Scientist: The target is an Enterococcus N-acetyltransferase, and the site is a helix with its neighboring loops and strands.

Its sequence is: MIRTARVEDAETINKLNKEELGYEMPLSETTKQLKYILAQPEIYVIDVYEEEGTRKVLGYVHAQKYATLLSPTLFNILALAVSSKAQHQGIGRRLMESVEKQGKERGYFGVRLNSGEHRNEAHRFYERIGYHSTKWQKQFQKRFSK

The starting antibody Fv is: VH: QVQLQESGPGLVKPSETLSLTCTVSGFSISDYSWHWVRQAPGKGLEWLGVIYTRGITIYNTPFTSRLTISVDTSKNQFSLKLSSVTAADTAVYYCARRYNGSFRHWGQGTLVTVSS VL: EIVLTQSPDFQSVTPKEKVTITCRASQSVFRFLHWYQQKPDQSPKLLIKHATKLESGIPSRFSGSGSGTDFTLTINSLEAEDAATYYCQQGFGELVTFGQGTKLEIK

Predicted structure:
Amino acid sequence: MIRTARVEDAETINKLNKEELGYEMPLSETTKQLKYILAQPEIYVIDVYEEEGTRKVLGYVHAQKYATLLSPTLFNILALAVSSKAQHQGIGRRLMESVEKQGKERGYFGVRLNSGEHRNEAHRFYERIGYHSTKWQKQFQKRFSK
Amino acid sequence: QVQLQESGPGLVKPSETLSLTCTVSGFSISDYSWHWVRQAPGKGLEWLGVIYTRGITIYNTPFTSRLTISVDTSKNQFSLKLSSVTAADTAVYYCARRYNGSFRHWGQGTLVTVSS
Amino acid sequence: EIVLTQSPDFQSVTPKEKVTITCRASQSVFRFLHWYQQKPDQSPKLLIKHATKLESGIPSRFSGSGSGTDFTLTINSLEAEDAATYYCQQGFGELVTFGQGTKLEIK
Repeated sequence: MIRTARVEDAETINKLNKEELGYEMPLSETTKQLKYILAQPEIYVIDVYEEEGTRKVLGYVHAQKYATLLSPTLFNILALAVSSKAQHQGIGRRLMESVEKQGKERGYFGVRLNSGEHRNEAHRFYERIGYHSTKWQKQFQKRFSK
Repeated sequence: QVQLQESGPGLVKPSETLSLTCTVSGFSISDYSWHWVRQAPGKGLEWLGVIYTRGITIYNTPFTSRLTISVDTSKNQFSLKLSSVTAADTAVYYCARRYNGSFRHWGQGTLVTVSS
Repeated sequence: EIVLTQSPDFQSVTPKEKVTITCRASQSVFRFLHWYQQKPDQSPKLLIKHATKLESGIPSRFSGSGSGTDFTLTINSLEAEDAATYYCQQGFGELVTFGQGTKLEIK
């Protein structure tokens, strides 16, 4: 079953980020960010897939309202993670479909995302569910630190 | 089979609050976004607002200060409250379900007259 | 606000003839434009979705065309039951608007 994430899902989301996406962050910081995201439902969608019976969260999707001067409003996918232990159940597709449904009800133009250059399994997944790759981009970053 | 039915008082006094309920049958109200549309006698359709599946509301600009749309999932209903009404608010009020951007399902409509 | 302007406001038409109704948007709505039929004392009925897609159960004499700002509803070989008011509706973005309506009468 797909539902909106709760603050109590922070630990599972943190583990999914580490195990499936390769990102580590302290649980306390993940929890803080999740609270911030949940407080802004007009901007963010954050949904989990909860297995019936066990109530285990097996995946999540995080999207943002992508309002820009360069295109009509879209949802931008910030993260999609599904437990590798729950493969072959269509969980990723269902999570993406939940964002797509909400974008349609809001009259958004579509859903867009970036996927890392070497994430070939993810690229095949997105193409299988109807997404089209359009261009490559370089990521630039400047951190403000001490 | 999806059915929508508007209910509420057909007569409301000026300056008071117009209150309508739409009862949904055939599936869960929590799975869709729900709209109110009105039509003054002899006039065109006017969109009032929506409540999304996750409870966020968007109101048409002229109504942002007067309109409230809410959902009661236990009764499978959603409602409209329009405050400070005048004769200009006399209309047939429709509830409608939007699917893939268009309004496929409509209620029968209910006439609300604003008169002393 | 996206304004939809329909033409004509009113048309008296003969059965079996072709009828064309236009809808112009004040800015591009891409293909997020839909058409409805409304008969007296009835709720609106969806005819065409996303500019060109015929709704299930609607007769094939109805068709839609256009994208961006200019859209057309066509009724090929009009039937007496098609006497009604027709509305376009845009669903681009979070706000929804309708055209002012086009009333068709049968001669």

Colleague: All structures and outcomes here are computed, and none is verified by measurement. Numbering is sequential along each chain; H: and L: mark the antibody's heavy and light chains, and target residues have no prefix.

Scientist: The first trial is H:Arg98Asp + H:Asn100Tyr + L:Gly93Leu. The heavy residues graze Glu105 and Lys104, respectively, while the glycine forms a backbone hydrogen bond with Gly107. What happens?

Colleague: It ranks worse, so the start remains our baseline. No reliable pose emerges to explain why.

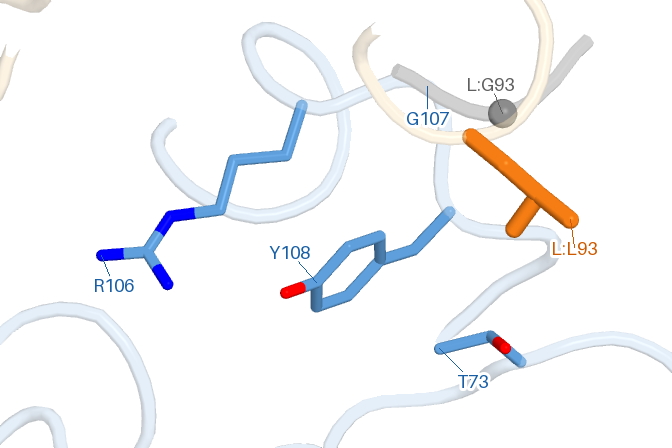
L:Gly93Leu beside Arg106, Gly107 and Tyr108, with the old residue gray, the new orange and the target blue. Throughout, dashed lines are the polar contacts of just the one model drawn; the text counts only contacts that most of the models share.

Scientist: What about H:Thr53Ser + H:Tyr99Trp + L:Phe32Trp + L:Phe92Gln? The threonine hydrogen-bonds to Glu105, the tyrosine lacks steady contact, and the phenylalanines touch Phe109 and Pro72.

Colleague: This ranks better and becomes the baseline. H:Trp99 lies against Lys101, Lys104 and Glu105, and H:Asn100 gains a backbone bond to Lys104. The other mutated positions keep their partners. The broad indole plausibly covers the helix side chains' hydrocarbon stems, though its contribution isn't isolated.

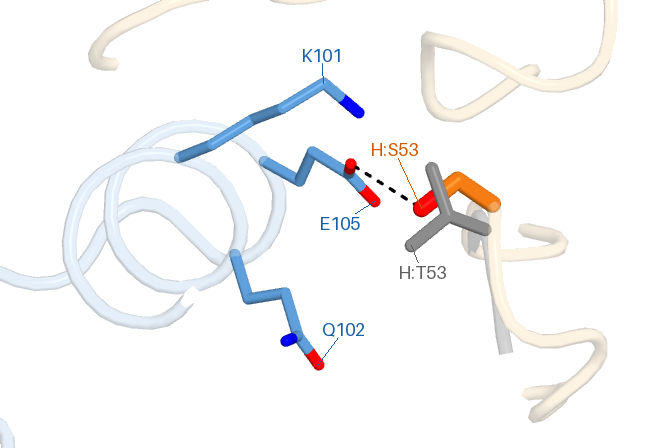
H:Thr53Ser with Lys101, Gln102 and Glu105.

Scientist: And H:Trp99Gln + L:Phe30Met, replacing that helix contact and a ring against Ser71 and Pro72?

Colleague: Predicted binding is greatly reduced, with no dependable pose. Losing two aromatic surfaces may be responsible.

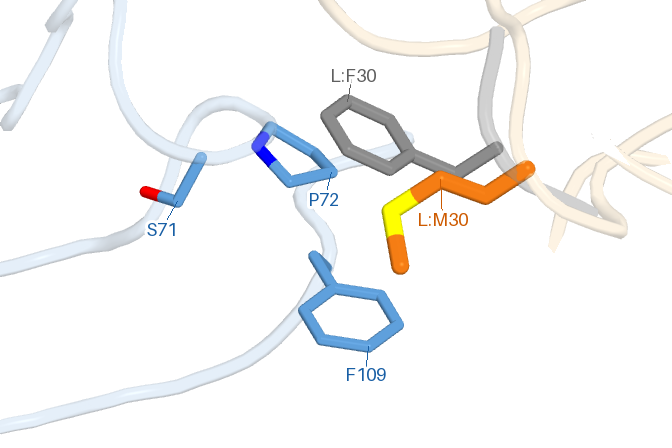
L:Phe30Met with Ser71, Pro72 and Phe109.

Scientist: Next is H:Ile56Thr + L:Trp32Ile + L:Thr52Ser + L:Gly93Asp. The isoleucine touches Pro41 and Glu42, the tryptophan Phe109 and the glycine Gly107; the threonine has no steady partner.

Colleague: The calculation disfavors it. H:Thr56 keeps only Pro41, L:Ile32 merely brushes Pro72 and Phe109, and L:Asp93 loses the backbone bond. New contacts elsewhere with Leu70 and Thr73 apparently don't compensate.

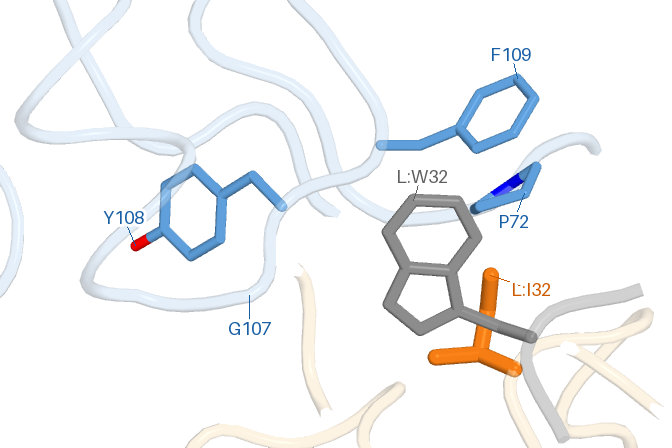
L:Trp32Ile with Pro72, Tyr108 and Phe109.

Scientist: How does H:Arg54Tyr + L:Trp32Tyr + L:Gly93His fare? The arginine forms a salt bridge with Asp47 and hydrogen bonds with Thr4 and Ser98; the others meet Phe109 and Gly107.

Colleague: It ranks far worse and cannot be placed confidently. One likely cost is that neutral tyrosine cannot replace the salt bridge.

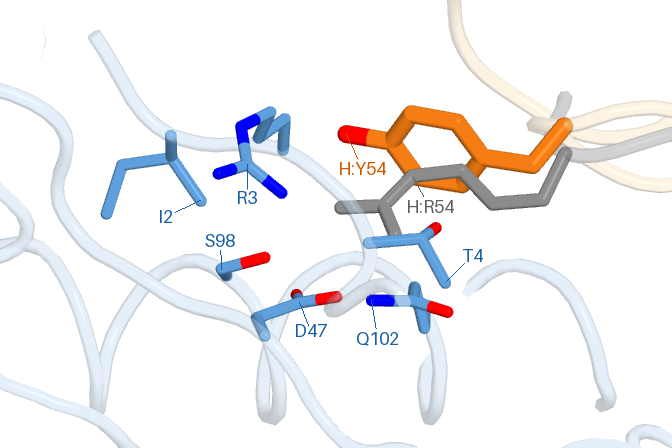
H:Arg54Tyr laid onto the earlier pose, near Thr4, Asp47 and Ser98.

Scientist: Consider H:Ser33Ala + H:Trp99Tyr + L:Gln92Phe + L:Gly93Asp. Both heavy residues touch Glu105, and the light ones meet Pro72 and Gly107.

Colleague: It is strongly disfavored. Its pose is uncertain, so contacts can't apportion the blame.

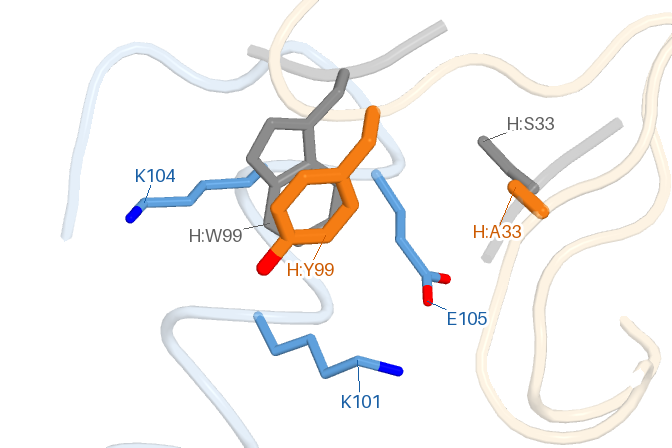
H:Trp99Tyr + H:Ser33Ala with Lys101, Lys104 and Glu105.

Scientist: And H:Asp31Leu + L:Gly93Asp, where the originals make backbone bonds to Lys101 and Gly107?

Colleague: That ranks far worse, without a settled pose. Glycine may allow a close approach or backbone shape that other residues hinder, but it isn't changed alone.

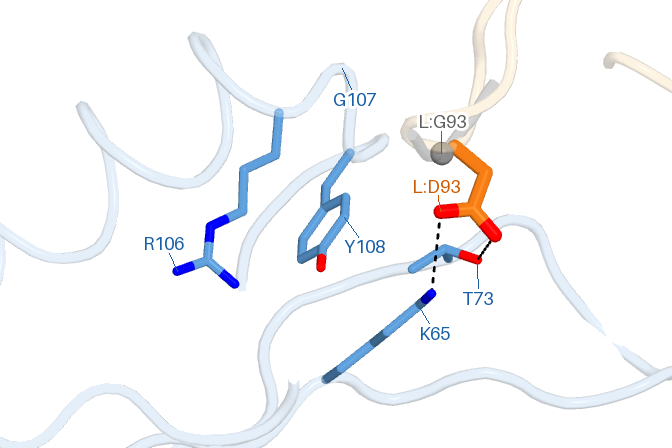
L:Gly93Asp with Lys65, Gly107 and Tyr108.

Scientist: What of H:Ser102Tyr + L:Phe30Tyr? The serine has no stable contact, and the phenylalanine rests on Ser71 and Pro72.

Colleague: Predicted binding is improved, and both mutations join the baseline. L:Tyr30 keeps only Pro72 and H:Tyr102 finds no steady partner, so the contacts don't explain the gain.

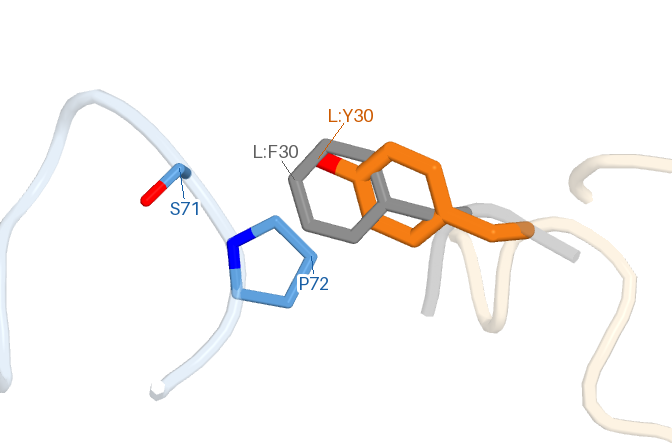
L:Phe30Tyr with Ser71 and Pro72.

Scientist: Take H:Tyr52Val + H:Arg54Asp + H:Arg98Gln + L:Glu94Trp. The tyrosine touches Arg106, H:Arg54 pairs with Asp47, H:Arg98 skims the helix end, and the glutamate pairs with Lys65.

Colleague: The calculation strongly disfavors it and gives no trustworthy pose. Removing both salt bridges and putting an acid near Asp47 probably hurts.

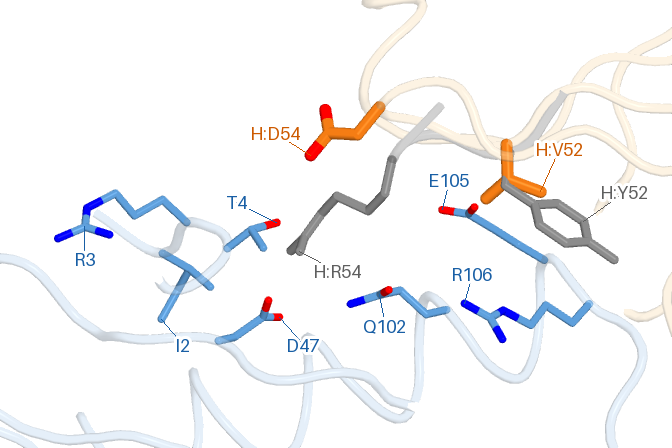
H:Arg54Asp + H:Tyr52Val laid onto the earlier pose, near Asp47 and Arg106.

Scientist: Then H:Asp31Tyr + H:Ile56Glu + H:Trp99Asp + H:Asn100Asp? The isoleucine meets Pro41 and Glu42; the rest hold the helix at Lys101, Lys104 and Glu105.

Colleague: It ranks far worse, with its placement unresolved. Acids replacing nonpolar surfaces may be repelled by Glu42 and Glu105.

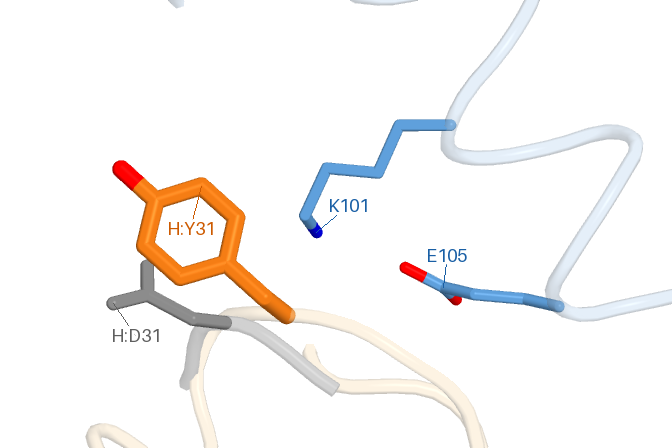
H:Asp31Tyr laid onto the earlier pose, near Lys101 and Glu105.

Scientist: How about H:Tyr52Phe + H:Arg104Asp + L:Arg31Met? Only the tyrosine has a steady contact, with Arg106.

Colleague: It is favored and becomes the baseline. H:Phe52 lies against Glu105 and Arg106, H:Asp31 gains a salt bridge to Lys101, and L:Glu94 adds packing against Arg106. The other two mutations make no steady contact, but shedding positive charge may suit this lysine- and arginine-bearing helix.

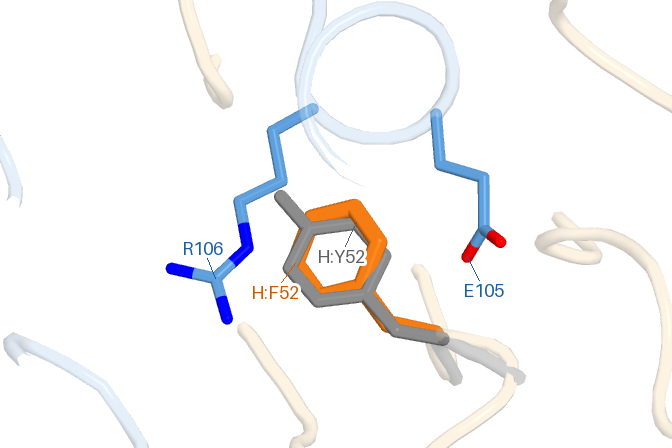
H:Tyr52Phe with Glu105 and Arg106.

Scientist: Next comes H:Asp31Lys + H:Tyr32Val + H:Ile56Phe. The originals pair with Lys101, graze Glu105 and touch Pro41.

Colleague: Predicted binding is sharply reduced, and no clear pose remains. Lysine facing Lys101 could turn attraction into repulsion.

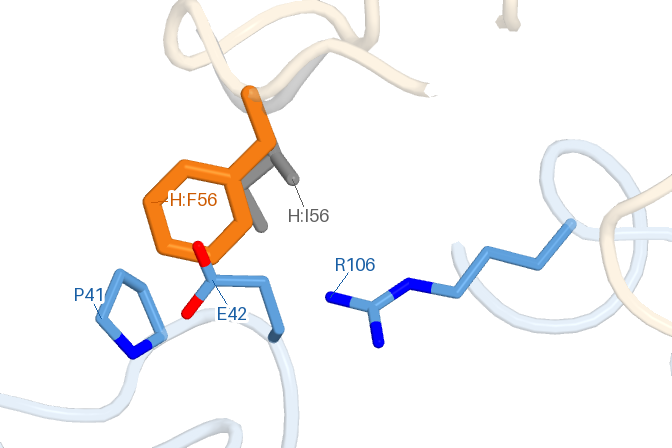
H:Ile56Phe laid onto the earlier pose, near Pro41 and Glu42.

Scientist: And H:Ser33Ile + H:Trp99Ser + L:Gly93Ser, changing two residues against Glu105 and the one bonded to Gly107?

Colleague: It ranks far worse. Without a credible pose, lost tryptophan packing and crowding at the two small positions are only possibilities.

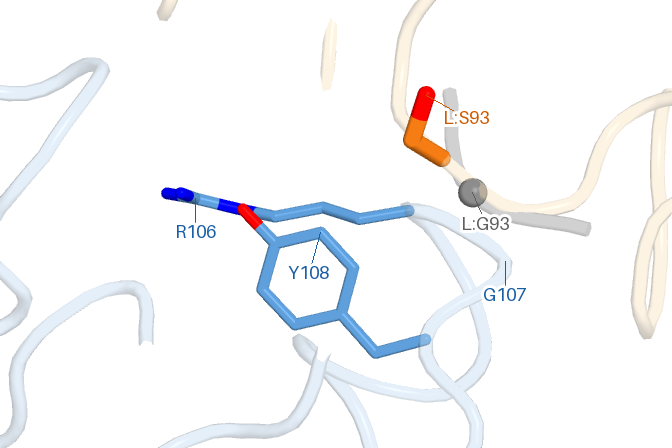
L:Gly93Ser with Arg106, Gly107 and Tyr108.

Scientist: What does H:Asp31Pro + L:Trp32Phe do? The aspartate holds Lys101, and the tryptophan now spans Gly107, Tyr108 and Phe109.

Colleague: It is disfavored. H:Pro31 loses both bonds to Lys101, and the smaller L:Phe32 no longer reaches Gly107. Either loss could matter.

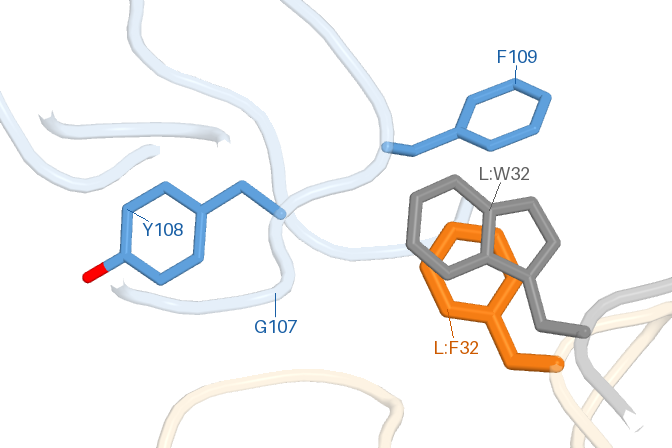
L:Trp32Phe with Gly107, Tyr108 and Phe109.

Scientist: Consider H:Ser53Leu + L:Tyr30Asn + L:Gly91Asp + L:Glu94Tyr. In order, the originals bond to Glu105, cover Pro72 and Phe109, brush Gly107, and bond to Lys65, Arg106 and Tyr108.

Colleague: This ranks far worse, with no convincing pose. Losing the serine hydroxyl and the glutamate charge probably disrupts polar pairing.

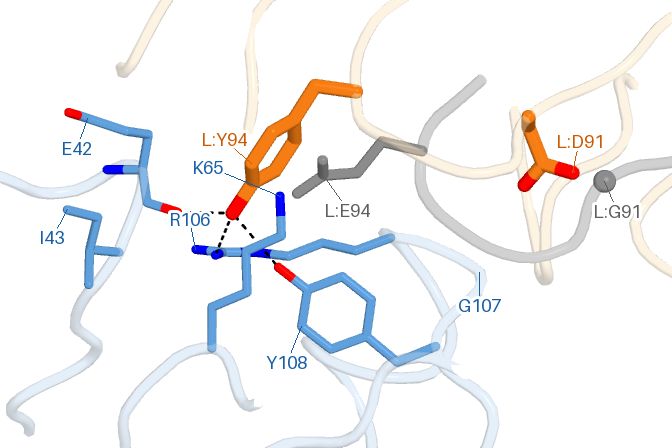
L:Glu94Tyr + L:Gly91Asp with Lys65, Gly107 and Tyr108.

Scientist: What about H:Tyr32His + H:Ile56Met + H:Trp99Tyr + L:Trp32Ser? The originals graze Glu105, touch Pro41, cover the helix, and span Gly107 to Phe109.

Colleague: Predicted binding is reduced. H:Met56 adds Glu42, but H:Tyr99 misses Lys101, L:Ser32 has no steady contact, and H:Asp31 loses its salt bridge. Smaller residues seem unable to match the tryptophans' reach.

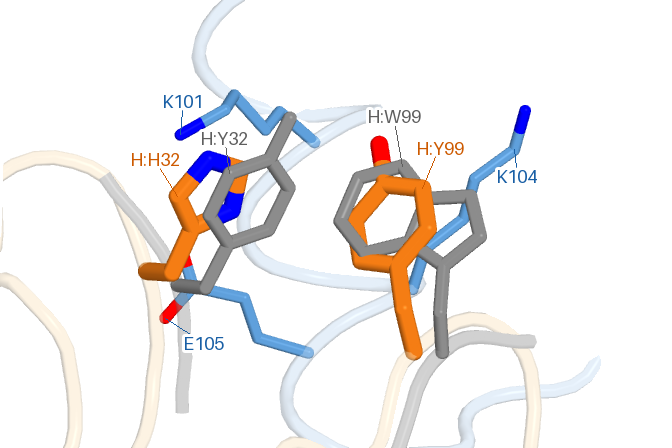
H:Trp99Tyr + H:Tyr32His with Lys101, Lys104 and Glu105.

Scientist: And L:Tyr30Phe + L:Thr52Ser? The tyrosine touches Pro72 and Phe109, while the threonine lacks a regular partner.

Colleague: Predicted binding is essentially unchanged, so the baseline stays. L:Phe30 keeps Pro72 but not Phe109, suggesting the hydroxyl matters little.

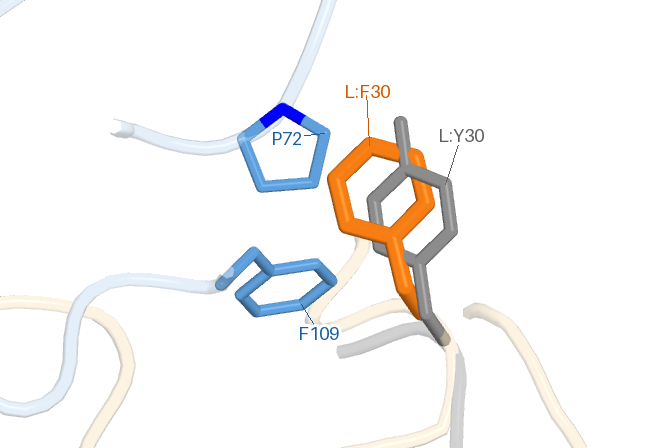
L:Tyr30Phe with Pro72 and Phe109.

Scientist: Which design is best overall?

Colleague: The one carrying H:Tyr52Phe + H:Thr53Ser + H:Tyr99Trp + H:Ser102Tyr + H:Arg104Asp + L:Phe30Tyr + L:Arg31Met + L:Phe32Trp + L:Phe92Gln. It ranks far better than the start, with moderate confidence in its predicted interface.

Its sequence is: VH: QVQLQESGPGLVKPSETLSLTCTVSGFSISDYSWHWVRQAPGKGLEWLGVIFSRGITIYNTPFTSRLTISVDTSKNQFSLKLSSVTAADTAVYYCARRWNGYFDHWGQGTLVTVSS VL: EIVLTQSPDFQSVTPKEKVTITCRASQSVYMWLHWYQQKPDQSPKLLIKHATKLESGIPSRFSGSGSGTDFTLTINSLEAEDAATYYCQQGQGELVTFGQGTKLEIK

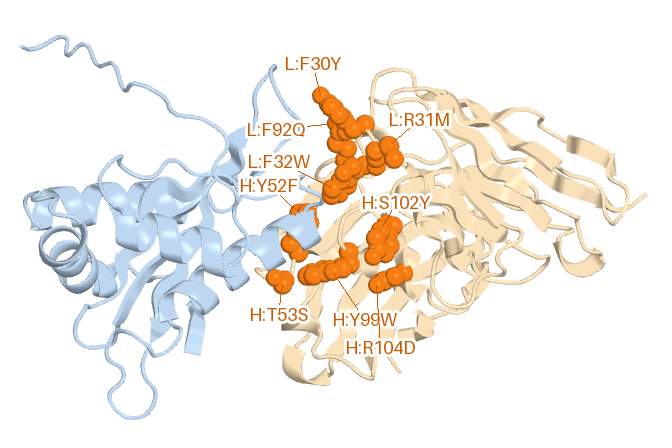
The final complex, with the target pale blue, the binder pale orange and side chains that differ from the start as orange spheres.

Scientist: So what does this target want from a binder?

Colleague: The predictions favor broad aromatics: H:Trp99 across the helix, L:Trp32 over the following loop, and rings at H:52 and L:30 against Arg106 and Pro72. They also favor complementary charges, with H:Asp31 facing Lys101, H:Arg54 facing Asp47 and L:Glu94 facing Lys65. Small residues appear to suit the close contacts: serines at H:33 and H:53 beside Glu105, and L:Gly93 against Gly107.

Because the mutations come in groups, each preference is an inference. Together they argue against shrinking the tryptophans, removing or reversing those paired charges, or adding a side chain at L:93.